The target was an RES domain-containing protein from Betaproteobacteria.

Target sequence: MRSWRIAIEDAALDRSCEGARKSGGHWHQEGCAALYAATTVELAVLETFVHTEGDDPSLVLVAIDLPDDPGLGVDMPAHCLPNGWDDLEDAGSAASFGTNFLKDCKHLYMRVPSVIVREGVNLVINPEHPAYEQVKFSILRSFSFDPRMFDRPSR

Starting minibinder sequence: SRLKIRMVREMAEVVREVDPDNPELVAAALAVFSRYVPEMRRNGASDESIERTRRRFIELIRLLR

Predicted starting complex, target first:
Amino acid sequence: MRSWRIAIEDAALDRSCEGARKSGGHWHQEGCAALYAATTVELAVLETFVHTEGDDPSLVLVAIDLPDDPGLGVDMPAHCLPNGWDDLEDAGSAASFGTNFLKDCKHLYMRVPSVIVREGVNLVINPEHPAYEQVKFSILRSFSFDPRMFDRPSR
Amino acid sequence: SRLKIRMVREMAEVVREVDPDNPELVAAALAVFSRYVPEMRRNGASDESIERTRRRFIELIRLLR
């Protein structure tokens, strides 16, 4: 199964997720490693738009290829999630939920609704799971918010 | 940025409610962007930054169609 990230070129192939461990995120608490990916390129672009300010650094489109074993993933649709999972002001319930998923380490990834577009699906991938060694990172091309963003070669 | 997330959420509502073939879809989505411009200015955004964000927002509308 292929998923997508848009990342800063210098860190695009970094599998350690130490940045996420230091900062925490919507689905994990500080101290826990997590890898976030979108199930579509369009969703990855949306995620990048909301998190990017000012002039962008050199960005690249990264493919994240997961093993095709369906037993490695678990679905977490909105009705399975704690109240307030999509709260922008207080992500505490979502972060605790995702931290428990990562620490239980039963599955390589969970499918969660996008906080940005609820019909969209993101992956929270556990870099501590034994199957993580089968996850592959590939830089496909440079990325830019240009009117021809999918057709233009990048710098 | 929580402002940009709110803006994209509202854009997604417009795209969901309006026929994708409707010629007014882009104008309706840009009306959402225009309502956030005063808050962007209050947060210190320059005219250049606002226009860059507008161009990127238009590309997002194309992706969502």

All structures and changes in binding described here came from prediction, not measurement.

## Round 1: Glu59 and Leu63

E59R and L63F, both in the binder's third helix, together scored below the starting design, which remained the working design. Arg59 lay against target Phe145, giving up the glutamate's contacts with Asp146, Pro147 and Met149. Phe63 kept the leucine's contacts with target Glu42 and Val45 but exchanged Phe150 for Val41. Lost packing along this stretch of the target may have mattered, though neither mutation could be blamed individually.

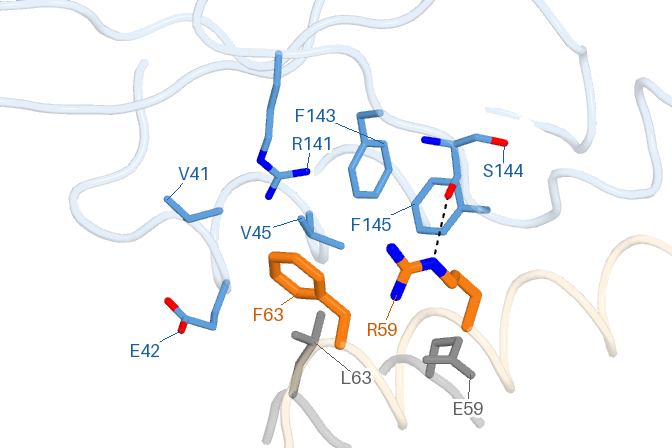
L63F and E59R near target Val41, Glu42, Val45 and Phe145, with old side chains gray, new ones orange and target residues blue. Throughout, dashed lines are the polar contacts of just the one model drawn; the text follows the consensus of the predictions, so the two can differ.

## Round 2: Ile50

I50V was predicted to be neutral and was not retained. Neither side chain at this third-helix position made lasting contact with the target, which probably explained why removing a methyl group mattered little.

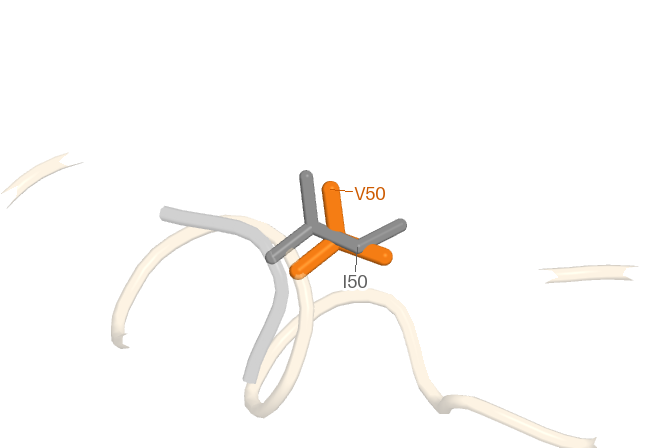
I50V, with no target residue near enough to be drawn.

## Round 3: Arg62

R62K ranked level with the working design and was set aside. Binder Arg62, in the third helix, only grazed target Pro147, and lysine made no consistent contact. The swap preserved the charge and had little packing to disturb.

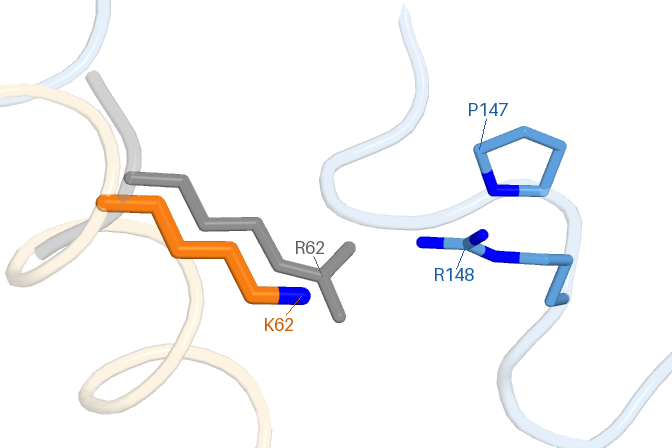
R62K beside target Pro147 and Arg148.

## Round 4: Arg2

The charge reversal R2E, in the first helix, had no appreciable predicted effect and was not kept. Arginine had rested against target Leu88 and Glu89, forming a salt bridge with the latter. Glutamate kept both contacts and hydrogen-bonded to the Glu89 backbone, but brought two negative charges together. Either the salt bridge contributed little or the new bond offset its loss.

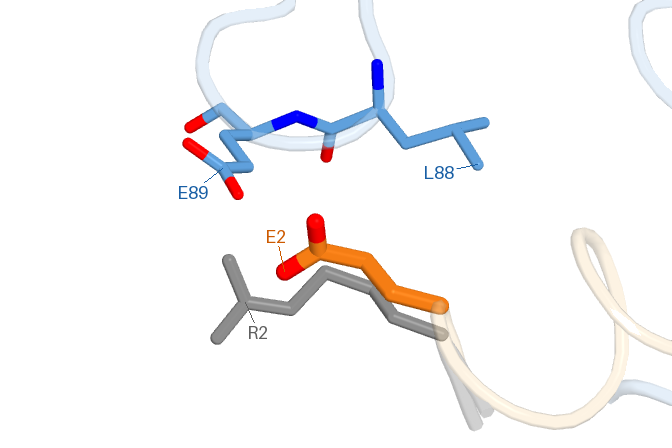
R2E next to target Leu88 and Glu89.

## Round 5: Arg9 and Glu59

The pair R9Y and E59Q was computed to be strongly unfavorable and was dropped. No reliable binding arrangement emerged, leaving the new contacts unknown. In the first helix, Arg9 had hydrogen-bonded to the backbone of target Asp86 and Val115 while touching Leu88 and Ile116. Tyrosine probably could not reproduce those bonds, although the simultaneous loss of the charge on binder Glu59 left the cause open.

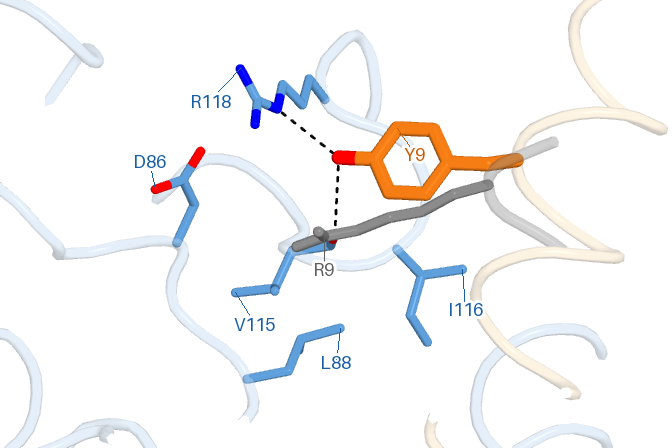
R9Y among target Asp86, Leu88, Val115, Ile116 and Arg118.

## Round 6: Arg52

R52L scored on a par with the working design, which stayed unchanged. Both side chains lay against target Gly54, suggesting that a nonpolar chain could supply this third-helix contact without a charge.

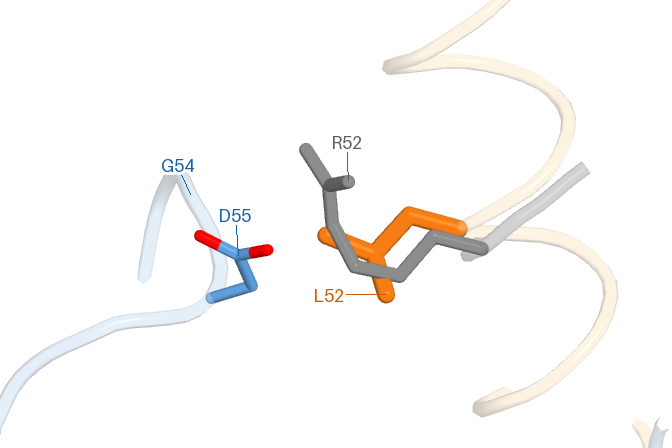
R52L alongside target Gly54 and Asp55.

## Round 7: Val8 and Leu60

Combining V8L and L60D had a large negative predicted effect, and both were discarded. The binder could not be placed with confidence. Its Val8, in the first helix, had sat against target Phe49, Val50 and Ile116, and its Leu60, in the third, against Leu46 and Phe49. Extra bulk at position 8 or a charge at position 60 could each have disrupted this hydrophobic patch.

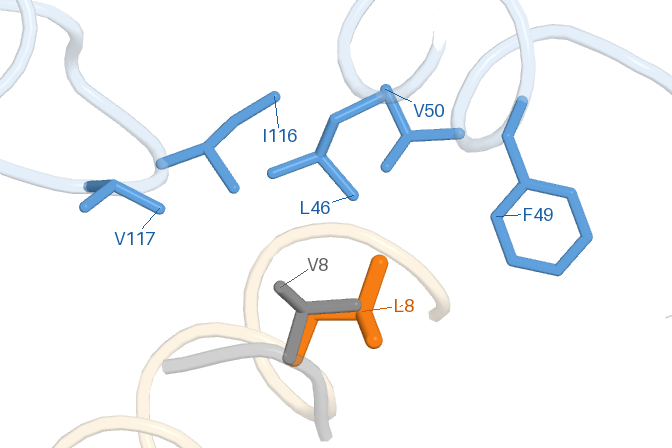
V8L facing target Leu46, Phe49, Val50, Ile116 and Val117.

## Round 8: Leu60

L60Y alone ranked far lower than the working design and was rejected. No dependable model of the complex resulted. The space beside target Leu46 and Phe49 apparently suited a compact aliphatic side chain better than a rigid ring with a polar hydroxyl.

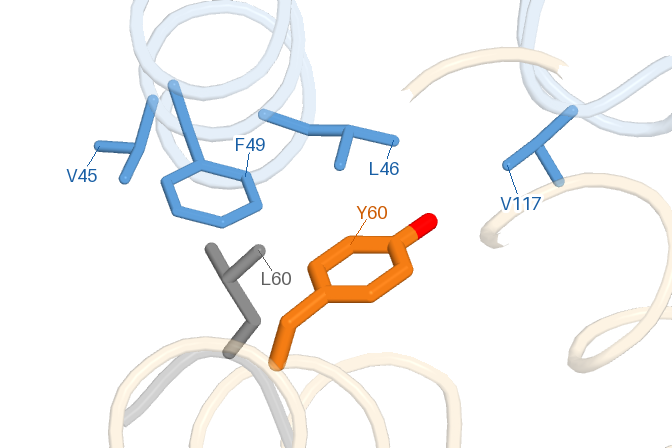
L60Y near target Val45, Leu46, Phe49 and Val117.

## Round 9: Val8

V8W was predicted to be highly deleterious and was not carried forward. The binder's placement again became uncertain. Tryptophan is hydrophobic but much larger than valine, and it probably did not fit against target Phe49, Val50 and Ile116.

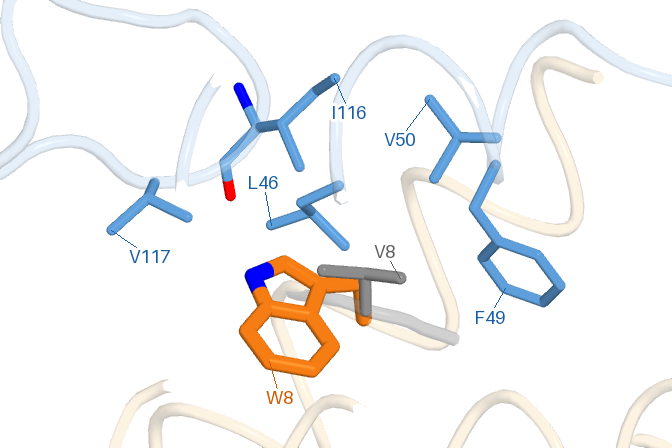
V8W amid target Leu46, Phe49, Val50, Ile116 and Val117.

## Round 10: Glu59 and Leu60

Together, E59S and L60F scored far below the working design, yielded no trustworthy complex and were dropped. Serine shortened the side chain that had reached target Asp146, Pro147 and Met149, while phenylalanine added bulk beside Leu46 and Phe49. The resemblance to L60Y suggested that the ring itself was a problem, but the serine may have contributed.

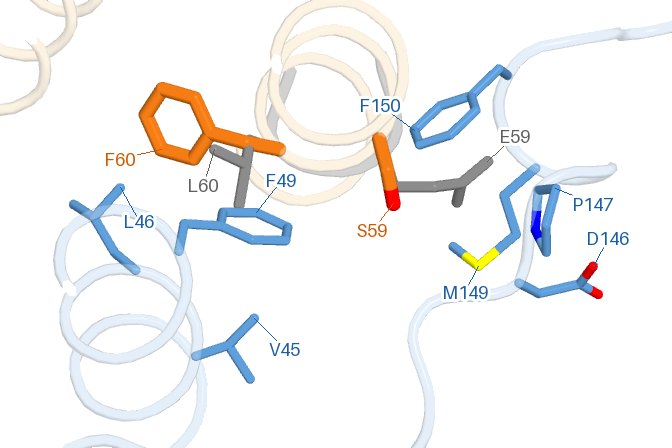
L60F and E59S near target Leu46, Phe49, Asp146, Pro147 and Met149.

## Round 11: Arg56

The predicted effect of R56F was strongly negative, so arginine stayed. From the third helix, it had contacted target Phe49 and Phe145 and formed a salt bridge with target Asp56. Phenylalanine touched Val45 and Phe49 but lost the other two partners. The binder also shifted, pulling its Met7 and Val8 off target Phe49. Hydrophobicity alone seemed insufficient where aromatic rings adjoined an acidic residue.

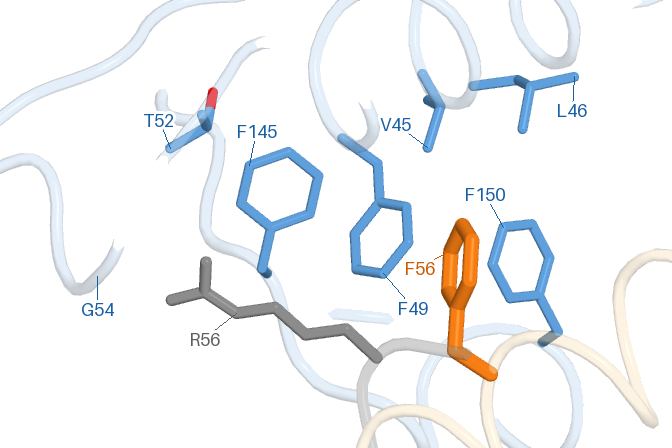
R56F near target Val45, Phe49, Gly54 and Phe145.

## Round 12: Arg2

R2A was computed to be favorable and entered the working design. Alanine gave up the salt bridge to target Glu89 and only brushed Leu88, and binder Met7, Val8 and Arg9 each lost a contact. These changes did not explain the gain. Alanine's preference for helices may have helped, and, as with R2E, the salt bridge appeared dispensable.

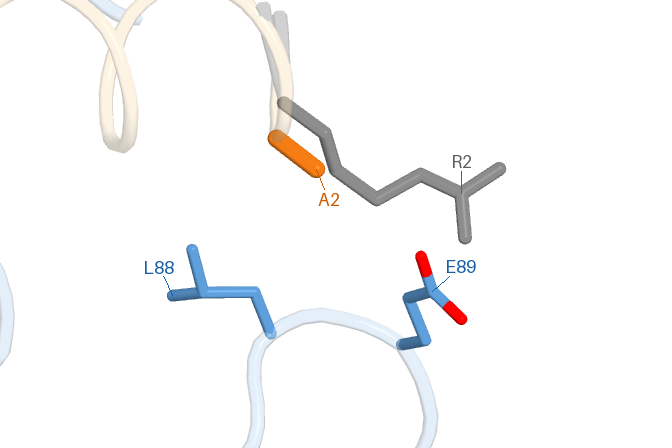
R2A beside target Leu88 and Glu89.

## Round 13: Ala12 and Phe57

A12L with F57Y ranked higher than the working design, and both were adopted. Ala12, in the first helix, had no stable target contact by this stage, whereas leucine reached just far enough to skim Ile116 and Val117. In the third helix, Tyr57 preserved the phenylalanine's contact with target Phe49.

Elsewhere, binder Met7 regained target Phe49 and Arg56 gained a hydrogen bond to the target's Gly54 backbone, while Arg9 lost its bond to target Asp86. Fuller coverage of the hydrophobic surface was a plausible explanation, but neither mutation was tested alone.

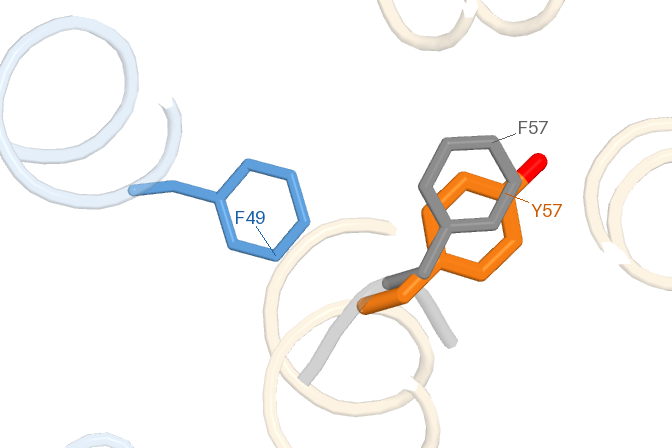
F57Y against target Phe49.

## Round 14: Glu59

On its own, E59Q was predicted to be neutral and was not retained. Glutamine matched the contacts that glutamate now made with target Phe145 and Pro147, so the charge appeared unnecessary. This pointed to R9Y as the likelier cause of the loss in round 5, although the working design had since changed.

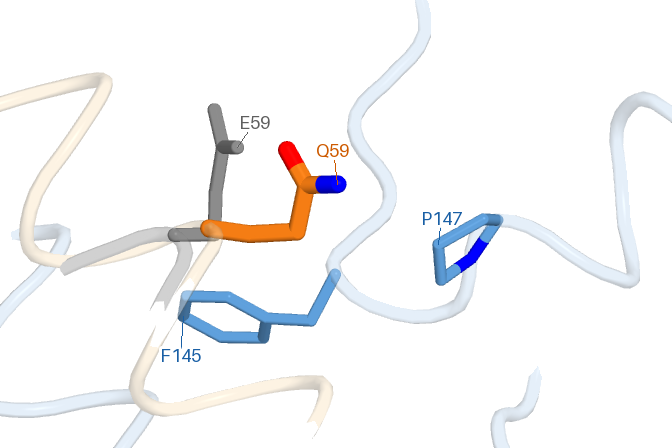
E59Q next to target Phe145 and Pro147.

## Round 15: Ile5

I5F scored far below the working design and was discarded. This first-helix isoleucine had nestled among target Val50, Leu88, Val115 and Ile116. Phenylalanine kept all four and added His51, but binder Ser1 lost its backbone hydrogen bond to target Val50, and binder Thr53 left Phe49. The larger ring may have gained its extra contact by displacing the neighboring backbone.

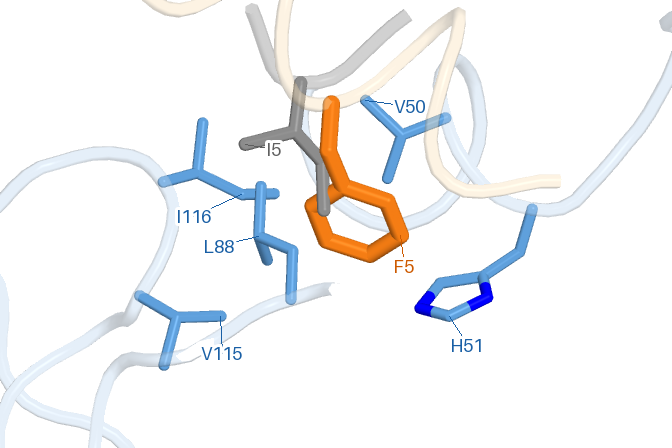
I5F among target Val50, His51, Leu88, Val115 and Ile116.

## Round 16: Arg56

R56N was computed to be unfavorable, and arginine was again kept. Asparagine still touched target Phe49 and Phe145 but lost both the salt bridge to Asp56 and the hydrogen bond to the Gly54 backbone. Both replacements tried here removed that salt bridge and ranked lower, suggesting that the long, positively charged side chain mattered.

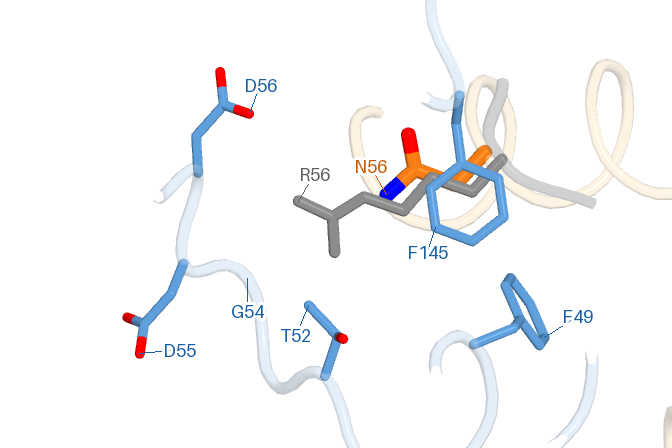
R56N near target Phe49, Gly54, Asp56 and Phe145.

## Round 17: Leu63

L63M had a positive predicted effect and joined the working design. By this point, binder Leu63 made only marginal contact with target Val45. Methionine settled against Glu42, Val45 and Leu46, and binder Val8 recovered its contact with target Val50. The longer, flexible side chain probably followed the surface of the target helix more closely.

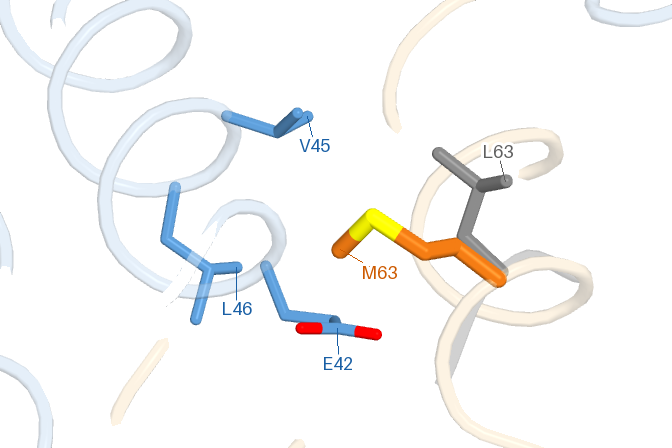
L63M against target Glu42, Val45 and Leu46.

## The final design

The best design carried R2A, A12L, F57Y and L63M. It ranked far higher than the starting design, and its interface was predicted with confidence.

Final sequence: SALKIRMVREMLEVVREVDPDNPELVAAALAVFSRYVPEMRRNGASDESIERTRRRYIELIRMLR

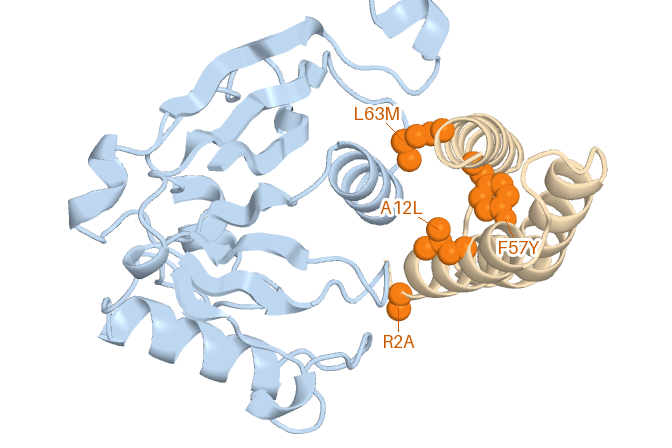
The final complex, with the target pale blue, the binder pale orange and side chains that differ from the start as orange spheres.

## What the predictions favored

The predictions favored a binder whose first and third helices covered the hydrophobic surface formed by target Leu46, Phe49, Val50 and Ile116. Phe49 was central, contacting binder Lys4, Met7, Val8, Thr53, Arg56, Tyr57 and Leu60. Compact aliphatic side chains suited binder positions 5, 8 and 60, and every variant with an aromatic ring at one of them ranked far lower. At the rim, flexible methionine was preferred at position 63, and Leu12, near target Val117, was favored in combination with Tyr57.

Among polar contacts, the predictions supported keeping binder Arg56 paired with target Asp56 and, less directly, Arg9 bonded to the target's Val115 backbone. Binder Ser1 and Lys4 also bonded to the target backbone, and Arg16 paired with target Glu119, but these positions were not varied. Alanine was preferred at position 2, while positions 50, 52, 59 and 62 each tolerated a substitution. The changes to avoid were added bulk in the hydrophobic center and loss of the arginine at position 56.